Biochemist: The target is a bacterial sensory transduction regulator, with this sequence: MDKNEVLEKLEVLGFDIEEVPDFGYIFKFEGLTLLYMPDDDEDFLRFAAPNVFDVTDENRAFVLEVVNETNLTIKYSKVCAYGEQVWVFYEYRMFGGELEDIIEHSLYLLRATVALFHRKVEGSDIEVNENYDEKGEES

The starting nanobody, numbered sequentially along its chain, is: QVQLVESGGALVQPGGSLRLSCAASGFTQSILLTRWYRQAPGKEREWVAGMLVQFGETSYEDSVKGRFTISRDDARNTVYLQMNSLKPEDTAVYYCNVYADENYWGQGTQVTVSS

Modelled complex:
């Protein structure tokens, strides 16, 4: 799909979009910073939630365990501990359907993945960013 | 409290070099982006260079490619802009920008390239 079509739909959904040259487009979704990352393969829709948790030498082994457990539970999304941060990526191959509906559903699934990761980390007595729990929770 | 402290702006001759610094402190969330913007007299502020901090990927506006280099010192939480082969059209106030949970801006540092 055309990146301008995706950007148009994001604007219709009410998001304020900031272009980051060469890297993508950032916006806020229910307290979460998200990145729209246009793919060279036009069949894919790609979003990320950057920096959802800090990784240190002290917590790396534990964080990797939580990343693995989260990935075993979820579909479509992937959680990555890379460098000093945890990121969540959502990639979707467009195979039909309405673009706006797929975008909206993708954003909710991405937020749900972030929330699940945070809940698993919180249950292990590691500090979690409470802003996601207050603003974006859907239950 | 978030602080961005820029330094290094000066008057230089064409062909000269300068290194700008931006010391960042007080952030409660990890920095996603660090960028340099500039604003020449009577013009709108324009993007010059940026870094996606997590991956160290850099990007440059076409007119500065090959002349300017953005870099970061993680230990000092400081971002640099090395400016080589300076031209009169590089004359501007240079602003440090950081995106973490939102945009944060420094006060700017003046660079003047005079023939």
């Amino acid at each position: 799909m055309d990146k301008n079509e995706v950007l148009e739909k994001l604007e219709v959904l009410g998001f304020d979009i900031e272009e980051v040259p060469d890297f993508g487009y950032i916006f806020k979704f229910e307290g979460l910073t998200l990145l729209y990352m246009p793919d060279d393969d036009e069949d894919f829709l790609r979003f990320a939630a950057p920096n959802v948790f800090d990784v240190t030498d002290e917590n790396r082994a534990f964080v990797l365990e939580v990343v693995n457990e989260t990935n075993l539970t979820i579909k479509y999304s992937k959680v990555c501990a890379y460098g000093e941060q945890v990121w969540v990526f959502y990639e979707y191959r467009m195979f039909g359907g309405e673009l706006e509906d797929i975008i909206e559903h993708s954003l909710y699934l991405l937020r749900a993945t972030v929330a699940l990761f945070h809940r698993k980390v919180e249950g292990s007595d590691i500090e979690v960013n409470e802003n996601y729990d207050e603003k974006g929770e859907e239950s | 409290q978030v602080q961005l402290v820029e330094s290094g702006g000066a008057l230089v001759q064409p062909g000269g070099s300068l290194r700008l610094s931006c010391a960042a402190s007080g952030f409660t969330q990890s920095i996603l982006l660090t960028r340099w913007y500039r604003q020449a007299p009577g013009k709108e502020r324009e993007w010059v260079a940026g870094m996606l901090v997590q991956f160290g990927e850099t990007s440059y506006e076409d007119s500065v490619k090959g002349r300017f280099t953005i870099s970061r010192d993680d230990a000092r939480n400081t971002v640099y802009l090395q400016m080589n082969s300076l031209k009169p059209e590089d004359t501007a106030v240079y602003y440090c920008n950081v995106y973490a949970d939102e945009n944060y801006w420094g006060q700017g540092t003046q660079v003047t390239v005079s023939s």

Structural biologist: All the structures and binding outcomes here are predictions, not measurements.

Biochemist: The first mutant carries Q29→R in CDR1 and D101→N in CDR3. What happens?

Structural biologist: Predicted affinity increases, making this the incumbent, the design that further changes build on. Q29 only grazes target N51, whereas R29 hydrogen-bonds to its backbone. Position 101 loses its charge but keeps its backbone hydrogen bond to target K28. Elsewhere, binder I31 gains a backbone hydrogen bond to target Q85, and binder L52 and S59 settle against target W87 and F23, respectively. Neither change can be credited alone.

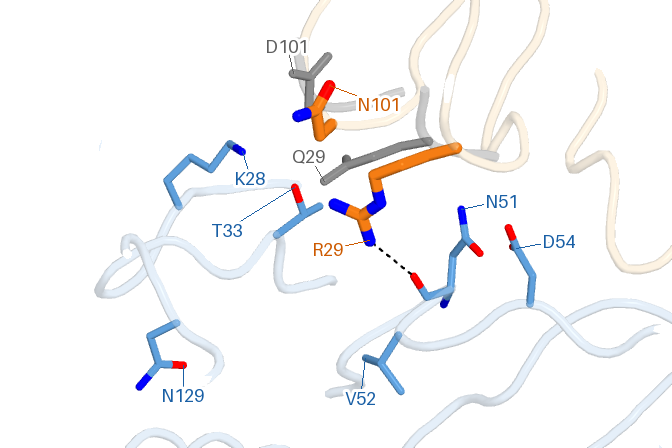
Q29→R and D101→N, with old side chains gray, new ones orange, and target K28, T33, N51, V52, D54 and N129 blue. Dashes in these pictures mark polar contacts in a single prediction; the discussion ignores those that don't recur across predictions.

Biochemist: What about F55→V in CDR2?

Structural biologist: It is predicted to destabilize the complex, so F55 stays. The phenylalanine rests against the target aromatics Y82 and W87, which a short, branched valine may not reach. The mutant has no reliable pose to confirm that.

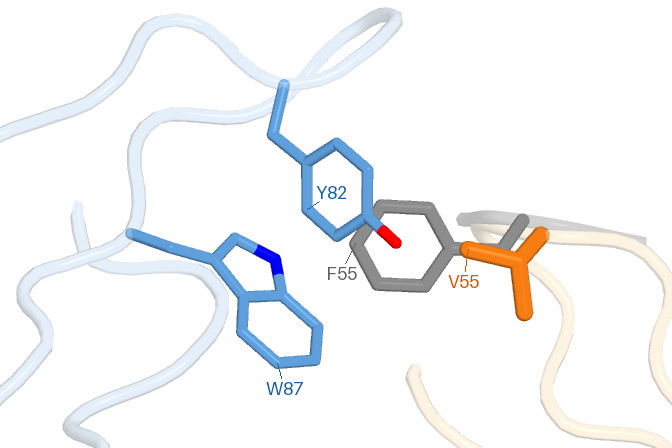
F55→V beside target Y82 and W87.

Biochemist: And R29→L in CDR1?

Structural biologist: Predicted affinity decreases, and R29 is kept. Leucine's side chain cannot make arginine's hydrogen bond to the backbone of target N51. That is a plausible cause, though the mutant's placement is uncertain.

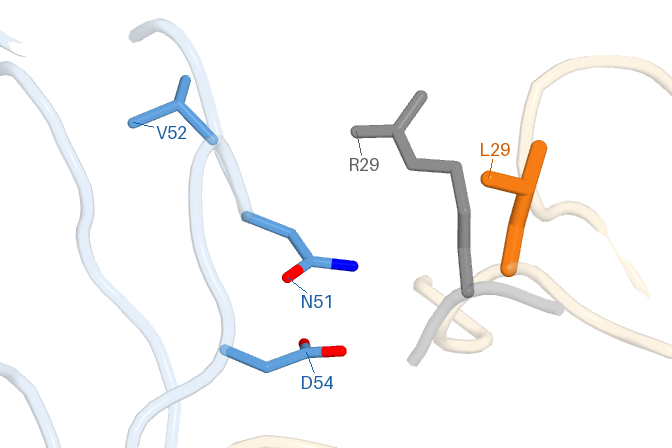
R29→L with target N51, V52 and D54.

Biochemist: How does I31→V, in the same loop, fare?

Structural biologist: It is predicted to stabilize the complex and joins the incumbent. The backbone hydrogen bond from I31 to target Q85 gives way to light contact with target N51 and Q85, while binder S30 gains a hydrogen bond to Q85. Perhaps the smaller side chain lets its neighbor sit better.

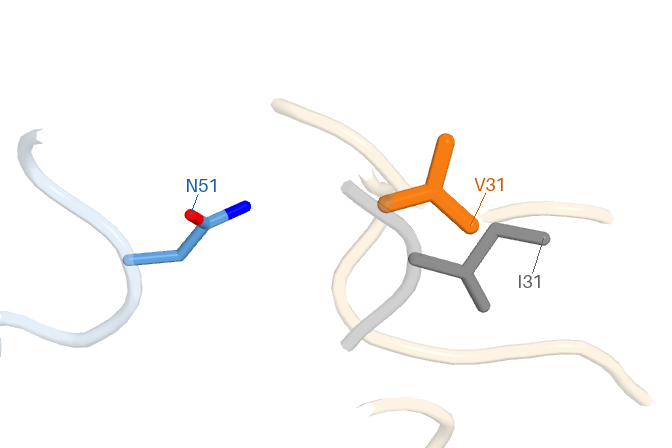
I31→V near target N51.

Biochemist: What does L52→Y do in CDR2?

Structural biologist: Predicted affinity decreases sharply, so the leucine remains. L52 lies against target F23 and W87, a hydrophobic patch that may lack room for tyrosine's ring and hydroxyl. The mutant cannot be placed with confidence, so crowding is only an inference.

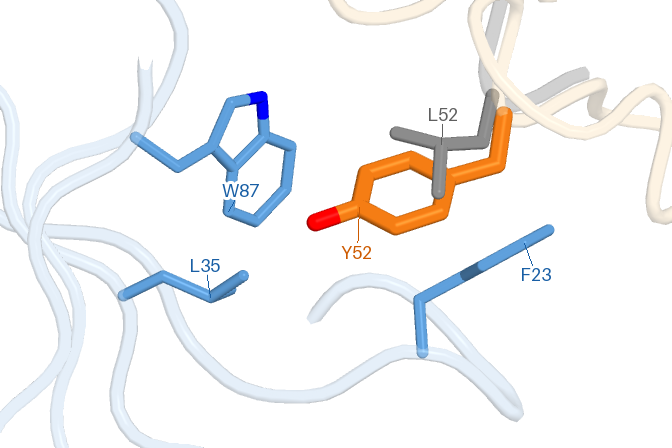
L52→Y with target F23, L35 and W87.

Biochemist: And G26→P, at the start of CDR1?

Structural biologist: This change is predicted to destabilize the complex and is dropped. Neither residue touches the target consistently, but binder S30 loses its hydrogen bond to target Q85. Replacing flexible glycine with rigid proline may alter how the loop presents its other residues.

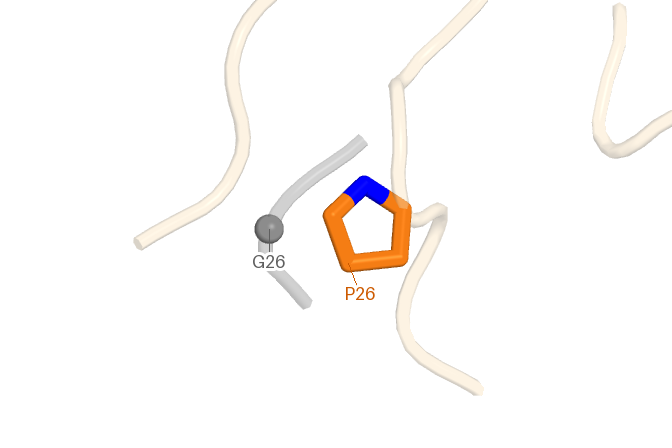
G26→P, with the old binder laid onto the new pose and no target residue close enough to draw.

Biochemist: What comes of pairing R29→E in CDR1 with N103→P in CDR3?

Structural biologist: A large decrease in predicted affinity, so neither is kept. In the incumbent, R29 now only brushes target D54, and N103 hydrogen-bonds to target E18. Glutamate could repel D54, while proline lacks asparagine's side-chain amide and could distort CDR3. There is no dependable pose, and either change could be responsible.

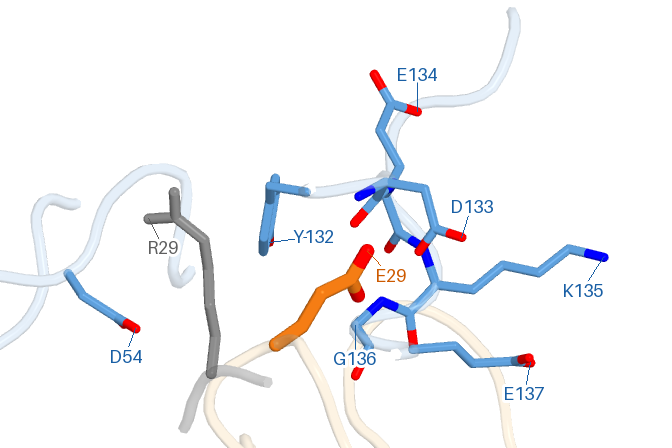
R29→E, with the mutant laid onto the earlier design's pose, near target D54 and Y132 through E137.

Biochemist: What about Q54→A in CDR2?

Structural biologist: Predicted affinity increases greatly, and A54 is carried forward. In the incumbent, Q54 packs only against target Q85. Alanine nestles against target Y82, Q85 and W87, and its backbone hydrogen-bonds to that of target E84. The small methyl group probably lets the loop approach more closely. Over in CDR1, R29 gains packing and a hydrogen bond with target N51, plus a salt bridge to target D54.

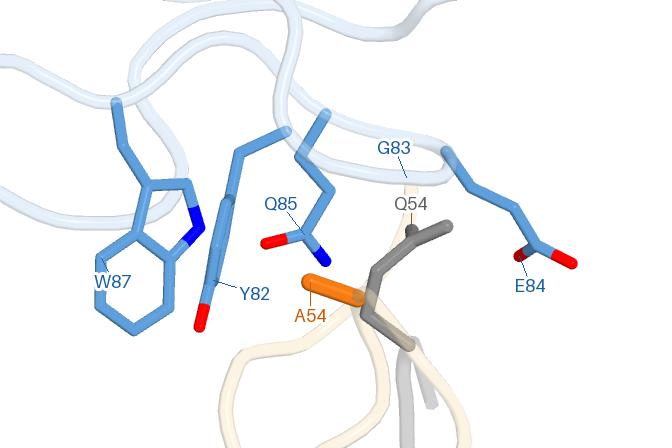
Q54→A among target Y82, G83, E84, Q85 and W87.

Biochemist: How about L52→P in CDR2 with N101→V in CDR3?

Structural biologist: The pair is predicted to destabilize the complex severely, and the incumbent stands. P52 still meets target F23 but loses leucine's contact with W87, while V101 keeps the backbone bond to target K28. The binder shifts: its F55 picks up target M37, and its R29 loses its hold on target N51. Proline reshaping CDR2 is a reasonable suspicion, but the two effects are not separated.

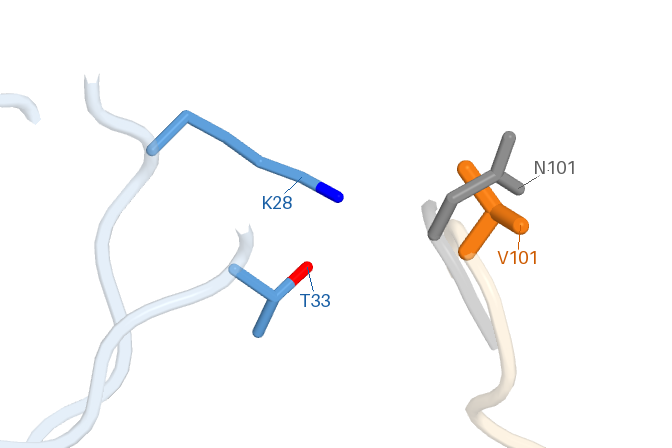
N101→V beside target K28 and T33.

Biochemist: And A54→Q with N101→D, restoring two starting residues?

Structural biologist: Predicted affinity decreases steeply, so A54 and N101 stay. Q54 still packs against target Y82, Q85 and W87, but a hydrogen bond to the Y82 backbone replaces the backbone pairing with target E84. Binder R29 loses its salt bridge to target D54, along with packing and a hydrogen bond at target N51. D101 retains the backbone bond to target K28. The earlier single change at 54 implicates glutamine, though aspartate may contribute.

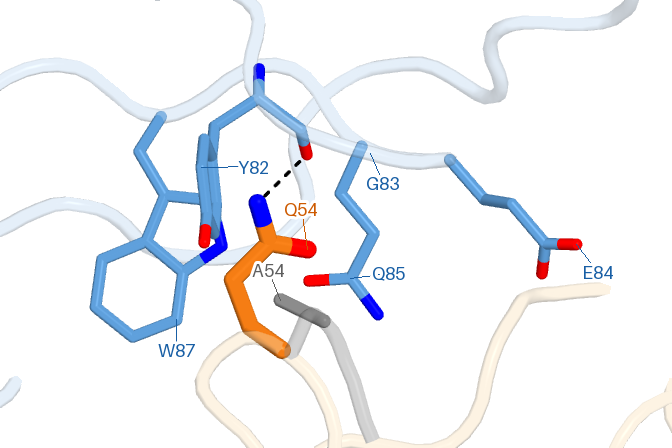
A54→Q with target Y82, G83, E84, Q85 and W87.

Biochemist: What happens with S30→N in CDR1 and F55→N in CDR2?

Structural biologist: Predicted affinity is about the same, and the incumbent is retained. N30 keeps the backbone hydrogen bonds to target N51 and D54 and leans on D54, but loses serine's side-chain bonds to those residues and to target Q85. N55 exchanges packing against target Y82 and G83 for a hydrogen bond to Y82. The new contacts may offset the lost ones, or one change may mask the other.

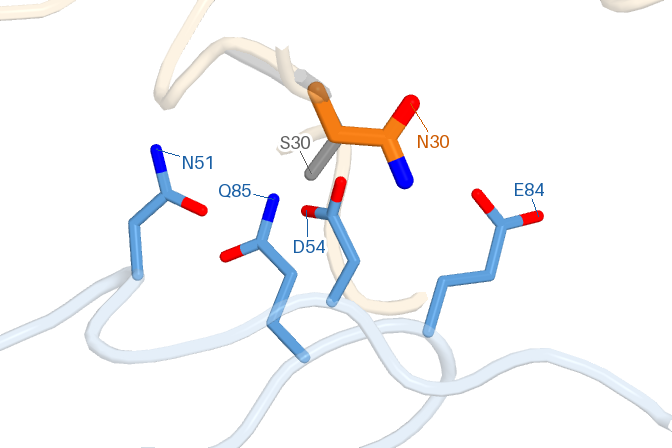
S30→N near target N51, D54, E84 and Q85.

Biochemist: And A54→V together with S59→Y, both in CDR2?

Structural biologist: They are predicted to destabilize the complex greatly, and both are discarded. V54 touches target Y82, Q85 and W87 as alanine does, but lacks the backbone bond to target E84. Y59 stays against target D22 yet loses serine's hydrogen bond to it and the contact with target F23. The salt bridge from binder R29 to target D54 also goes. Valine, like glutamine, may be too large for the backbones to pair, although tyrosine could share the blame.

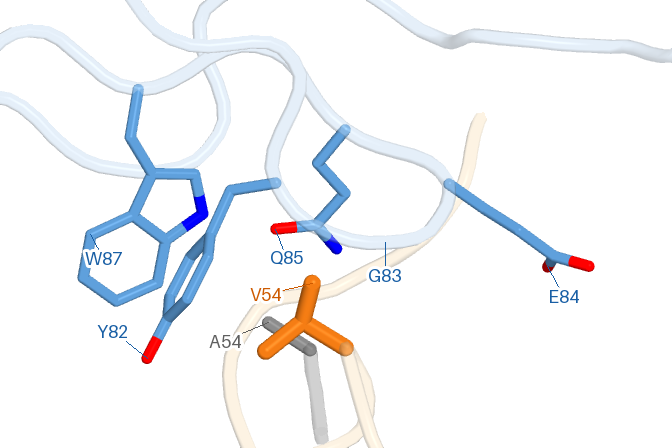
A54→V among target Y82, G83, E84, Q85 and W87.

Biochemist: What does Y99→N do in CDR3?

Structural biologist: Predicted affinity decreases, so Y99 remains. Tyrosine lies against target I26 and T33 and hydrogen-bonds to T33, whereas the shorter asparagine scarcely reaches either. Binder E102 gains a salt bridge to target K28, while binder R29 gains contact with target N131 and loses its bridge to D54. The gains apparently do not make up for the ring.

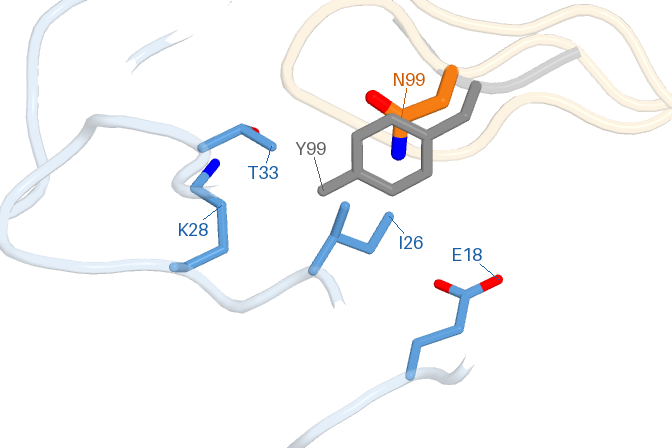
Y99→N with target E18, I26, K28 and T33.

Biochemist: How do S30→F in CDR1 and F55→S in CDR2 fare together?

Structural biologist: They are predicted to destabilize the complex and are not adopted. F30 spreads over target N51, V52, F53 and D54, but makes none of serine's hydrogen bonds. S55 keeps contact with target Y82 and loses G83, and binder R29 gives up packing and a hydrogen bond at target N51. This polar loop may prefer hydrogen bonds to bulk, though the change at 55 could matter too.

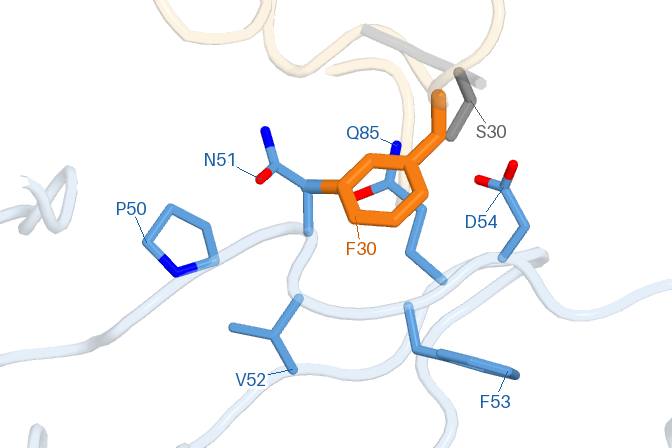
S30→F beside target P50 through D54 and Q85.

Biochemist: What about L32→M in CDR1?

Structural biologist: The predicted stability of the complex is essentially unchanged, so L32 stays. Leucine contacts target P50 and W87; methionine keeps P50 and trades W87 for target I26 and L35. It looks like an even exchange of hydrophobic contacts.

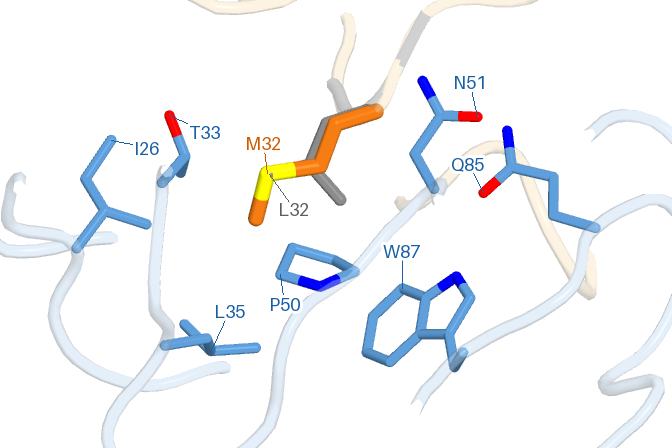
L32→M amid target residues including I26, L35, P50 and W87.

Biochemist: And N103→V in CDR3?

Structural biologist: Predicted affinity decreases, and N103 is kept. Valine's nonpolar side chain cannot replace the hydrogen bond to target E18 and finds no lasting contact. Binder Y99 also loses its hydrogen bond to target T33, although binder S59 gains one to the backbone of target P21. Position 103 seems to need a hydrogen-bond donor, which the earlier proline also lacks.

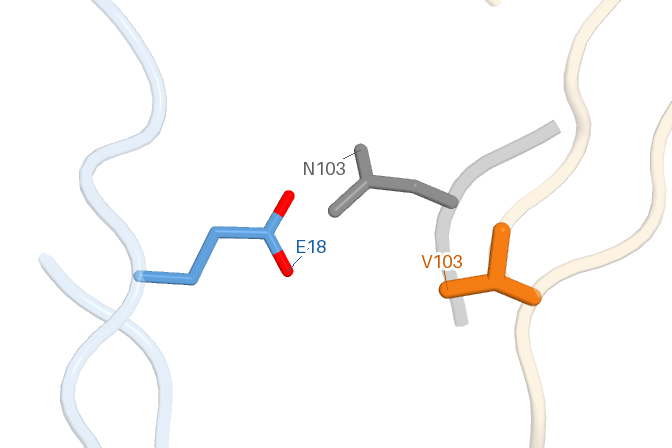
N103→V near target E18.

Biochemist: What happens with V53→N in CDR2?

Structural biologist: Predicted affinity holds about level, and V53 remains. Valine just skims target Q85, and asparagine likewise skims target E84 and Q85. Neither appears engaged enough for its polarity to matter.

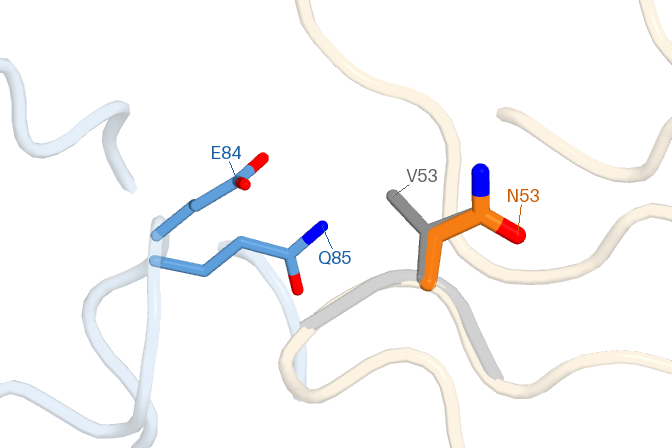
V53→N beside target E84 and Q85.

Biochemist: Which design is best overall?

Structural biologist: The one carrying Q29→R, I31→V, Q54→A and D101→N. Its predicted affinity is far above the starting design's, and its interface is modelled with confidence. Its sequence is: QVQLVESGGALVQPGGSLRLSCAASGFTRSVLLTRWYRQAPGKEREWVAGMLVAFGETSYEDSVKGRFTISRDDARNTVYLQMNSLKPEDTAVYYCNVYANENYWGQGTQVTVSS

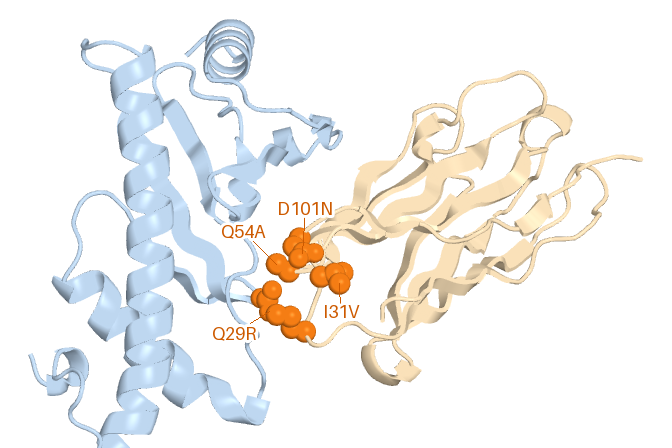
The whole final complex, with the target pale blue, the binder pale orange and side chains that differ from the start as orange spheres.

Biochemist: So what does this target want from a binder?

Structural biologist: The predictions favor polar partners for the target's N51 and D54, supplied by binder R29 and S30, with valine preferred to isoleucine at 31. They favor compact hydrophobic side chains around target W87: L32, L52 and especially A54, which pairs its backbone with target E84. Binder F55 covers target Y82, and S59 hydrogen-bonds to target D22. In CDR3 they favor tyrosine at 99 against target I26 and T33 and a donor at 103 for target E18, while 101 holds target K28 through its backbone. Binder R35 forms a salt bridge with target E18, and L33, W47 and E57 meet target V20, P21 and F23, but no mutant tests these positions.

Methionine at 32, asparagine at 53 and paired asparagines at 30 and 55 appear tolerated. The predictions argue against proline at 26, leucine at 29, tyrosine at 52, glutamine and probably other bulk at 54, asparagine at 99, and valine at 55 or 103.